Q: The target is a bacterial DUF4387 domain-containing protein.

Target sequence: MTKVRDVARYVRSKNAGPFWATLEIFCDTKEDYEKIKNSKVTARKIAELYNVDESKVKVFYVDNINVIKFSFPRSIPQGHKYENDMHFGQQYILLAETAL

Starting binder sequence: SHRIYPTVGAIDEVLELHAPDPDAPEKVAALLDELAELIDQTRLSPADRERIGQDLDSIKADVLINGQQGIFDPAEVARSLRKIIRAYRALRAH

Predicted structure:
Amino acid sequence: MTKVRDVARYVRSKNAGPFWATLEIFCDTKEDYEKIKNSKVTARKIAELYNVDESKVKVFYVDNINVIKFSFPRSIPQGHKYENDMHFGQQYILLAETAL
Amino acid sequence: SHRIYPTVGAIDEVLELHAPDPDAPEKVAALLDELAELIDQTRLSPADRERIGQDLDSIKADVLINGQQGIFDPAEVARSLRKIIRAYRALRAH
Repeated sequence: MTKVRDVARYVRSKNAGPFWATLEIFCDTKEDYEKIKNSKVTARKIAELYNVDESKVKVFYVDNINVIKFSFPRSIPQGHKYENDMHFGQQYILLAETAL
Repeated sequence: SHRIYPTVGAIDEVLELHAPDPDAPEKVAALLDELAELIDQTRLSPADRERIGQDLDSIKADVLINGQQGIFDPAEVARSLRKIIRAYRALRAH
């Protein structure tokens, strides 16, 4: 079973301001990048992994540097039933462990 | 290396243009690559070099994405770079 972390050079997560999270997949080669780009790792998969609305997941393909970026809203008012419980320092791990 | 701060200065000059330079995102991305290579040649620990390099890679990706979308924000790039250079200075001092 091939996972994102087996093909990518590394996977990162970071905050984008107080309300957005970003995931980045960095690849060393065009072949590796295309393998992930053409896989099941899509905005829909991100929405499933991180419990967010697929329509609010932004996807950016940076072909010339072999990077895929996903951005989505992270913060939800305290007490809301779908408030995200994901630990910030581990956000990239869910994506990294995802099968292609 | 003695080339790190001159390279940061070159990035700052591109970011401070009064008139929009349509090539600014690509120029900044190339200088960020040079900066990442310079960081990798320093005496910082391998872990610290990797962390700073990854931070620079993330800025480069953002610069190219935002440039393609016509929402390139020089001030935001400068703030992000300043944070990284502050971290580098703190690590080098120890």

All structures and binding effects here are computed predictions, untested by experiment.

Round 1 is D55E/D57E/I65R. In binder helix 3, D55 salt-bridges target R12, D57 contacts target R9, Y10 and F26, and I65 rests against target F60, V62 and K69. Weaker or stronger?

A: Much weaker, by prediction, so the starting design remains the current lead. No reliable bound arrangement emerges. Arginine probably suits the hydrophobic patch at target F60 and V62 poorly, though the lengthened acids may also contribute.

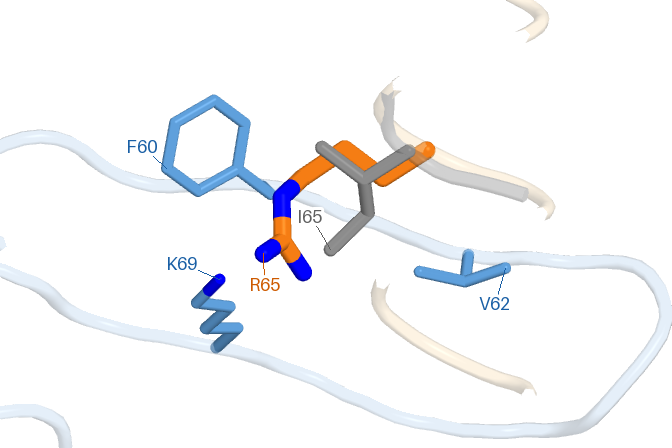
Binder I65R, overlaid on the earlier pose, with the old side chain gray, the new one orange and target F60, V62 and K69 blue. In every panel, a dashed line is a polar contact in that particular model; only those that persist from model to model count as bonds in the text.

Q: Round 2 is D62H/L64I/I65K. Binder D62 salt-bridges target K14 and K69, L64 touches target V62 and I65, and the binder's own I65 covers that hydrophobic patch. How would you categorise it?

A: Strongly affinity-reducing in the model, which finds no convincing placement. Removing an acid and adding a lysine near target K69 may create repulsion.

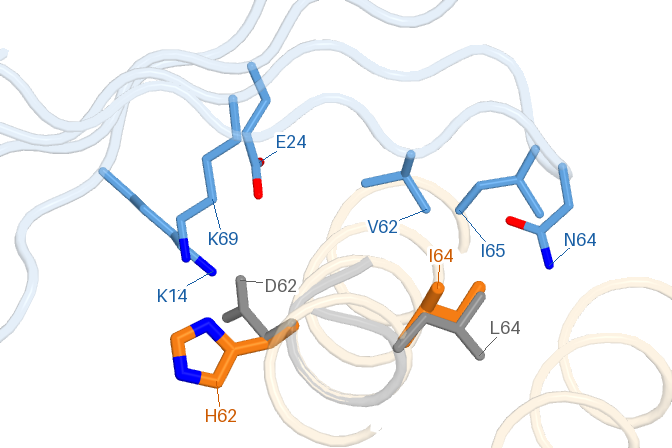
Binder D62H/L64I, overlaid on the earlier pose, near target K14, E24, V62, I65 and K69.

Q: Round 3 is R51P/Q54S/D57S. Binder R51 has no steady contact, Q54 lies against target Y10 and R12, and D57 salt-bridges target R9. Would this help or hurt?

A: It is predicted to hurt badly, leaving the binding mode unresolved. Proline could distort helix 3, and serine cannot replace the salt bridge.

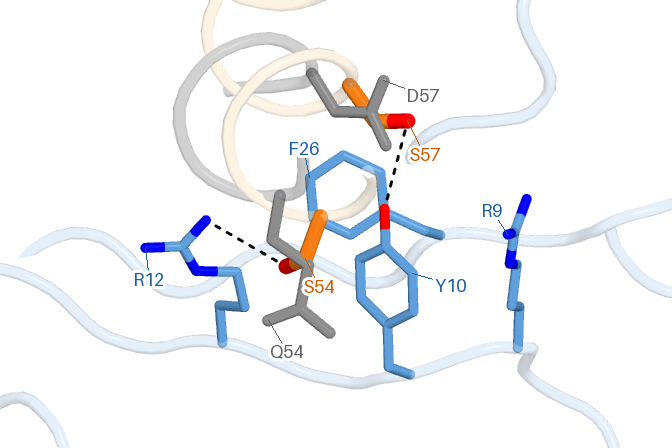
Binder Q54S/D57S beside target R9, Y10, R12 and F26.

Q: Round 4 is P6R/Q41E/I85E, in binder helices 1, 2 and 4. None of the old residues steadily touches the target. Which way does affinity shift?

A: Upward; predicted affinity rises, and this becomes the current lead. The new residues make no steady contacts either, so the interface does not explain the gain.

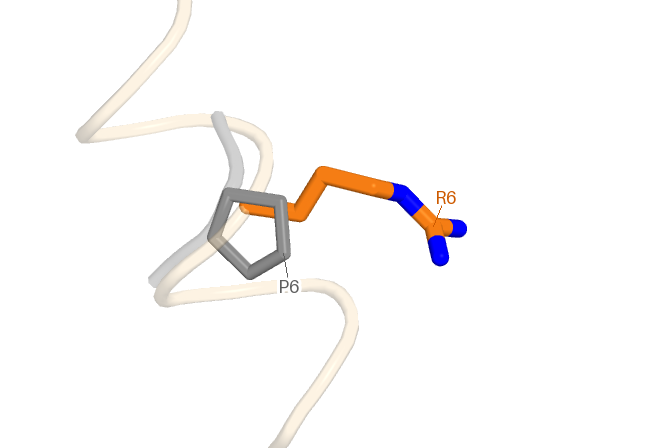
Binder P6R, with no target residue close enough to draw.

Q: Round 5 is E26A/R49I/R79E, in binder helices 2, 3 and 4, again at positions without lasting target contact. Weaker or stronger?

A: Much stronger, as modelled, and all three substitutions join the current lead. They still make no steady contact, but elsewhere binder D12 gains a salt bridge to target K14, while loop residues L17 and H18 meet target F60 and W20, respectively. Binder S58 loses its hydrogen bond to target K14. The substitutions may indirectly settle the binder into a broader interface, though none can be credited alone.

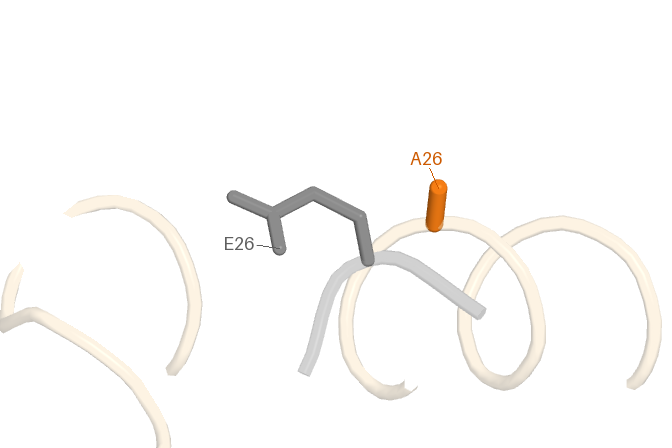
Binder E26A, with the old binder overlaid on the new pose and no target residue close enough to draw.

Q: Round 6 is E16A/D62G/I65V. Binder loop residue E16 touches target A16, D62 pairs with target K14 and K69, and I65 meets target F60, V62 and K69. Enhancing, reducing or neutral?

A: Predicted to be about affinity-neutral, so the current lead stays. Alanine keeps the contact with target A16, glycine loses both salt bridges, and valine retains only target F60. Binder Q69 also reaches target F60, while binder H18 loses some contacts. The aspartate sits near acidic target E24, so relief of repulsion may offset its lost bridges.

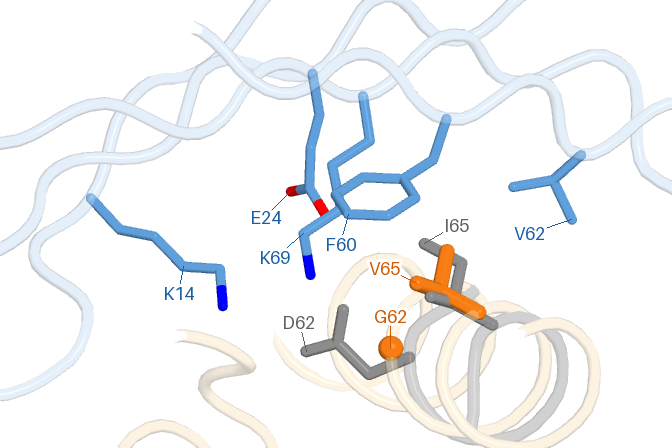
Binder I65V/D62G with target K14, E24, F60, V62 and K69.

Q: Round 7 is H18Y/L64W/I65F. Binder H18 lies against target W20 and K58 and hydrogen-bonds to target K58 and S71, while binder L64 and I65 both touch target V62. Help or hurt?

A: Hurt, and considerably, according to the prediction. Tyrosine keeps the packing but loses both hydrogen bonds. Tryptophan adds target N64, phenylalanine loses target K69, and binder S58 switches a hydrogen bond from target R12 to K14. The larger rings may nudge helix 3 out of position.

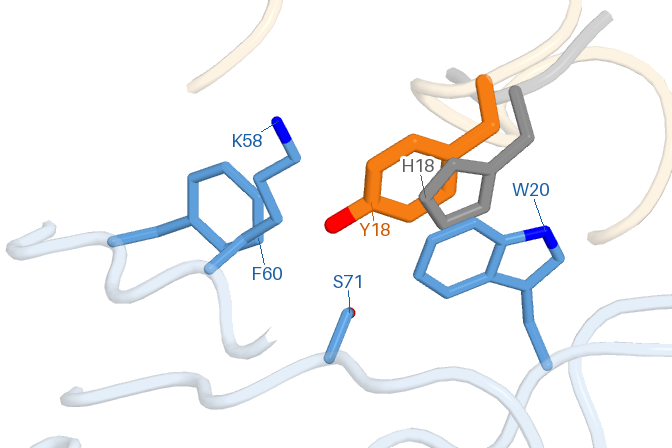
Binder H18Y with target W20, K58, F60 and S71.

Q: Round 8 is S58D/K60L/I65V. Binder S58 hydrogen-bonds to target R12 and E24, K60 touches target I65, and binder I65 sits on the hydrophobic patch. In which direction does affinity move?

A: Downward; computed affinity drops. Aspartate gains a salt bridge to target K14 but loses serine's hydrogen bonds and brings negative charge near target E24. Leucine keeps lysine's contact, valine again holds only target F60, and binder Q54 stops packing against target R12. Since I65V also appears in a neutral round, S58D is a plausible cause.

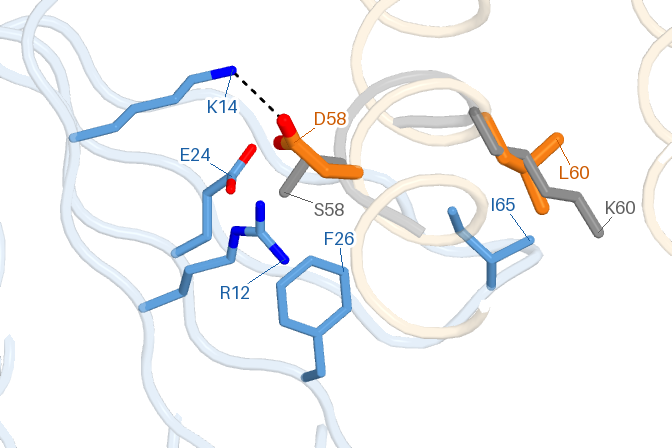
Binder S58D/K60L among target R12, K14, E24, F26 and I65.

Q: Round 9 is L17I/H18F/S58V. Binder L17 touches target F60, H18 engages target W20, K58 and S71, and S58 bonds to target R12 and E24. Weaker or stronger?

A: Weaker, in the model. Isoleucine and phenylalanine keep the same neighbours, and valine rests against target R12, E24 and F26. The hydrogen bonds from binder positions 18 and 58 vanish, however, suggesting that packing alone serves these partly polar sites less well.

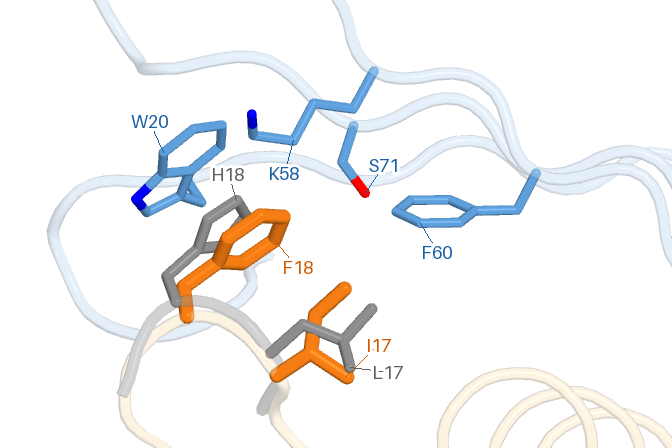
Binder H18F/L17I beside target W20, K58, F60 and S71.

Q: Round 10 is Q54D/S58A/K60P. Binder Q54 packs against target Y10 and R12, with a backbone hydrogen bond to the latter. Binder S58 bonds to target R12 and E24, and K60 touches target I65. Which category fits?

A: Affinity-reducing, by a large predicted margin. All three new residues only graze the target, and binder D57 loses its contacts with target Y10 and F26. Proline within helix 3 may disturb the whole stretch, compounding the shorter reach of the other two side chains.

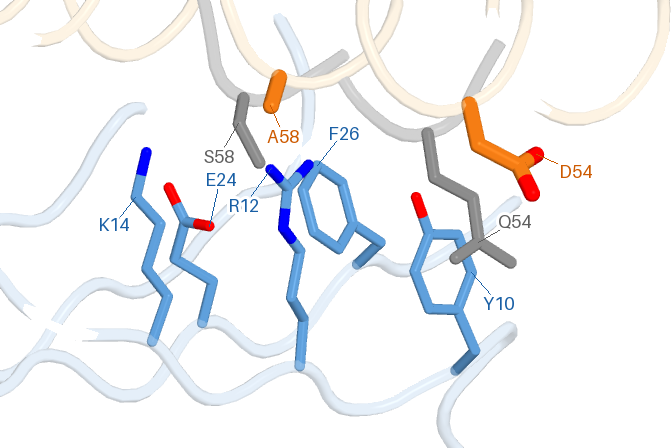
Binder S58A/Q54D with target Y10, R12, K14, E24 and F26.

Q: Round 11 is E16N/D55G/L64A. Binder E16 touches target A16, D55 pairs with target R12, and L64 covers target V62 and I65. Does this help or hurt the interaction?

A: It is expected to hurt greatly, and no dependable complex emerges. Alanine probably leaves the hydrophobic surface poorly covered, while glycine removes a partner for target R12 and may loosen helix 3.

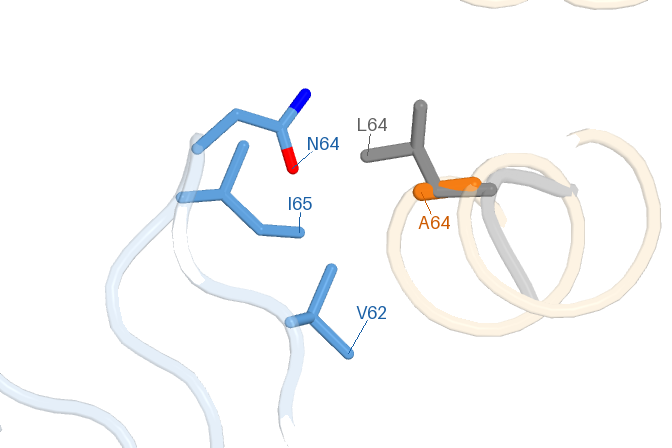
Binder L64A near target V62, N64 and I65.

Q: Round 12 is D12V/Q54G/S58R. In binder helix 1, D12 salt-bridges target K14. Binder Q54 meets target Y10 and R12, and S58 bonds to target R12 and E24. Where does affinity go?

A: Downward, the prediction says. Valine merely touches target K14, which now pairs with binder E16, and glycine keeps only the backbone hydrogen bond. Arginine salt-bridges target E24 but approaches positive target R12. Together with S58D, this suggests that either charge at binder position 58 meets a repelling neighbour.

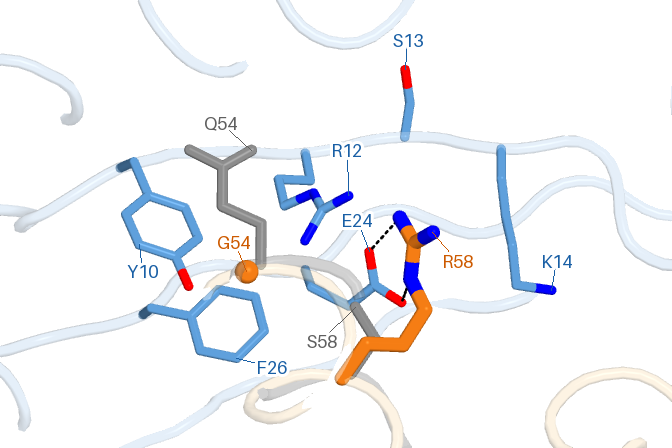
Binder S58R/Q54G among target Y10, R12, K14, E24 and F26.

Q: Round 13 is E16L/D57R/A61G. Binder E16 touches target A16, D57 engages target R9, Y10 and F26, and A61 just brushes target V62, I65 and V67. Weaker or stronger?

A: Far weaker by prediction, with no trustworthy bound position. The likeliest reason is the charge reversal facing target R9, although glycine could also destabilise the helix.

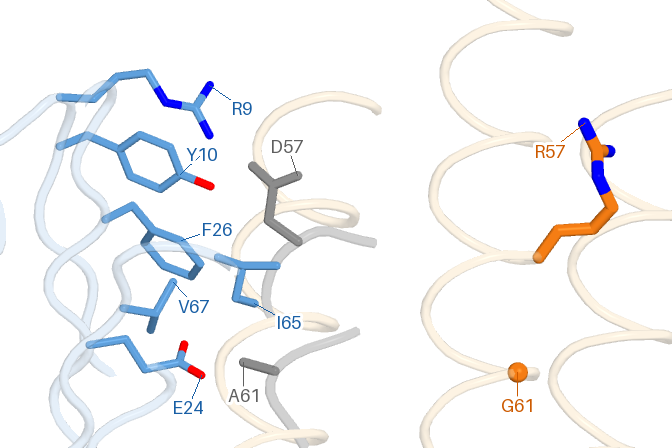
Binder D57R/A61G, overlaid on the earlier pose, with target R9, Y10, F26, I65 and V67.

Q: Round 14 is E16P/L17Y/I65R. Binder E16 contacts target A16, while binder L17 and I65 both lean on target F60. How is this one categorised?

A: As sharply affinity-reducing in the model, and the binder's placement is uncertain. As in rounds 1 and 2, positive charge at binder position 65 may conflict with the hydrophobic patch and target K69. The loop substitutions could add strain.

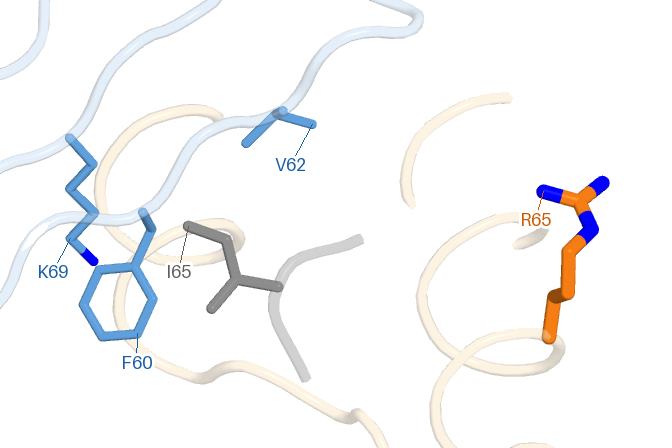
Binder I65R, overlaid on the earlier pose, beside target F60, V62 and K69.

Q: Round 15 is H18K/D55N/K60R. Binder H18 contacts target W20, K58 and S71, D55 salt-bridges target R12, and K60 touches target I65. Help or hurt?

A: Neither, really; predicted binding is similar, and the current lead stays. Asparagine hydrogen-bonds to target R12, and arginine still touches target I65. Lysine keeps target W20 but loses histidine's hydrogen bonds and sits near positive target K58. Binder L17 leaves target F60, and binder S58 trades target R12 for K14. A new salt bridge from binder E16 to target K69 may help balance the losses.

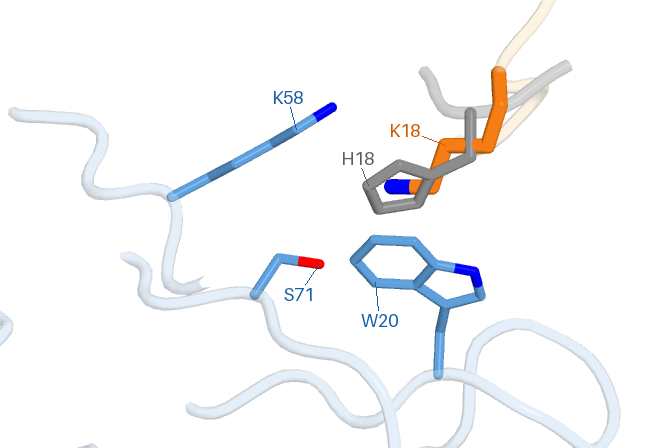
Binder H18K with target W20, K58 and S71.

Q: Round 16 is S58V/A61F/D62L. Binder S58 bonds to target R12 and E24, A61 skims target V62, I65 and V67, and D62 pairs with target K14 and K69. Which way does affinity shift?

A: Steeply downward, as computed, with no well-defined complex. Phenylalanine may be too large for the space alanine occupies, while the other substitutions put nonpolar groups against charged target residues.

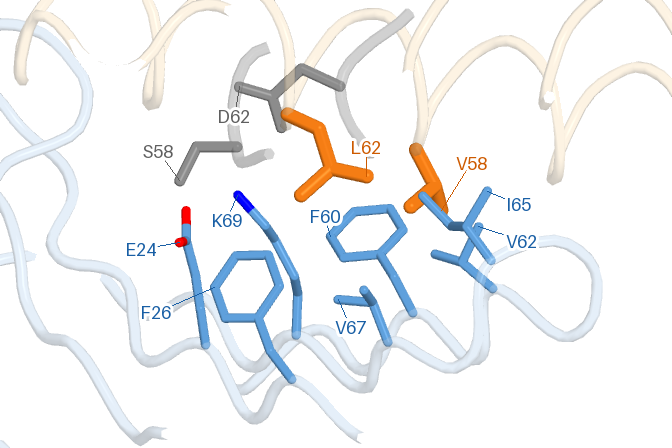
Binder D62L/S58V with target E24, F26, F60, V67 and K69.

Q: Round 17 is E16D/D57Y/D62T. Binder E16 touches target A16, D57 engages target R9, Y10 and F26, and D62 bridges target K14 and K69. Weaker or stronger?

A: Much weaker in the prediction, which yields no credible docking. Binder positions 16 and 62 change without net cost in round 6, so suspicion falls on D57Y, which adds bulk and removes the charge facing target R9.

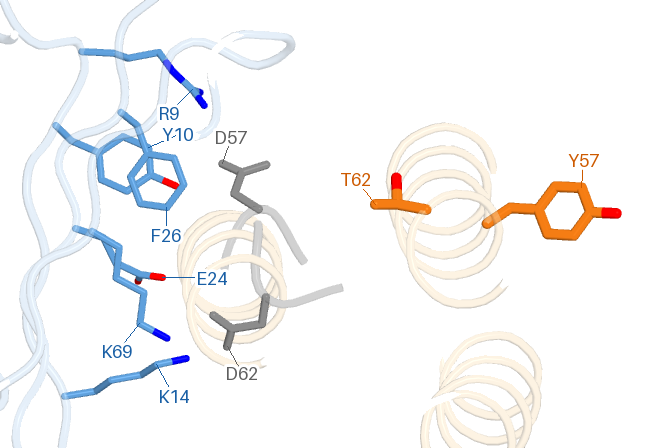
Binder D57Y/D62T, overlaid on the earlier pose, with target R9, Y10, K14, F26 and K69.

Q: Which design comes out best overall?

A: The lead from round 5, carrying P6R/E26A/Q41E/R49I/R79E/I85E. It is predicted to bind far better than the start, with a confidently modelled interface, although none of these substitutions steadily touches the target.

Final binder sequence: SHRIYRTVGAIDEVLELHAPDPDAPAKVAALLDELAELIDETRLSPADIERIGQDLDSIKADVLINGQQGIFDPAEVAESLRKIERAYRALRAH

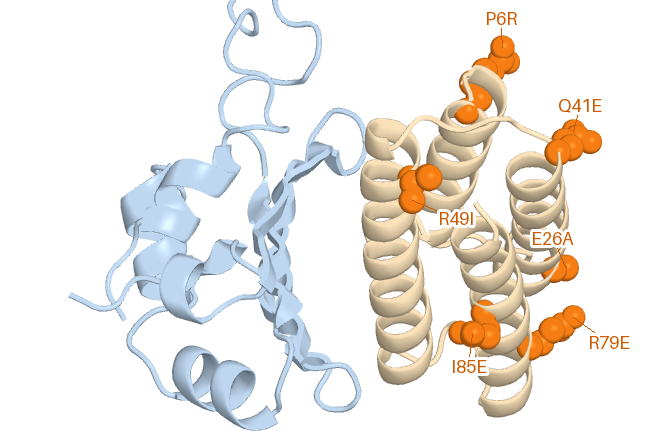
The final complex, with the target pale blue, the binder pale orange and side chains that differ from the start as orange spheres.

Q: What does this target want from a binder?

A: The predictions favor a helix laid across the target's strands, polar at one end of the contact and hydrophobic at the other. Because substitutions come in groups, individual preferences are inferences.

At the polar end, they favor binder Q54 against target Y10 and R12, aspartate at 57 for target R9 and Y10, and a small, neutral hydrogen-bonding serine at 58 between target R12 and E24. Binder position 55 appears to accept aspartate or asparagine, and the salt bridges of binder D62 seem dispensable in at least one setting.

Around target F60, V62 and I65, they favor a small alanine at binder position 61 and aliphatic side chains at 64 and 65, with lysine or arginine at 60. Binder Q68 adds a hydrogen bond to the backbone of target Y61. Binder D12, L17 and H18 widen the interface at target K14, F60 and W20.

The predictions disfavor replacing binder D57, charge at 58, positive charge at 65, large rings at 61, 64 or 65, and proline within helix 3. They favor preserving this binding face while varying positions outside it.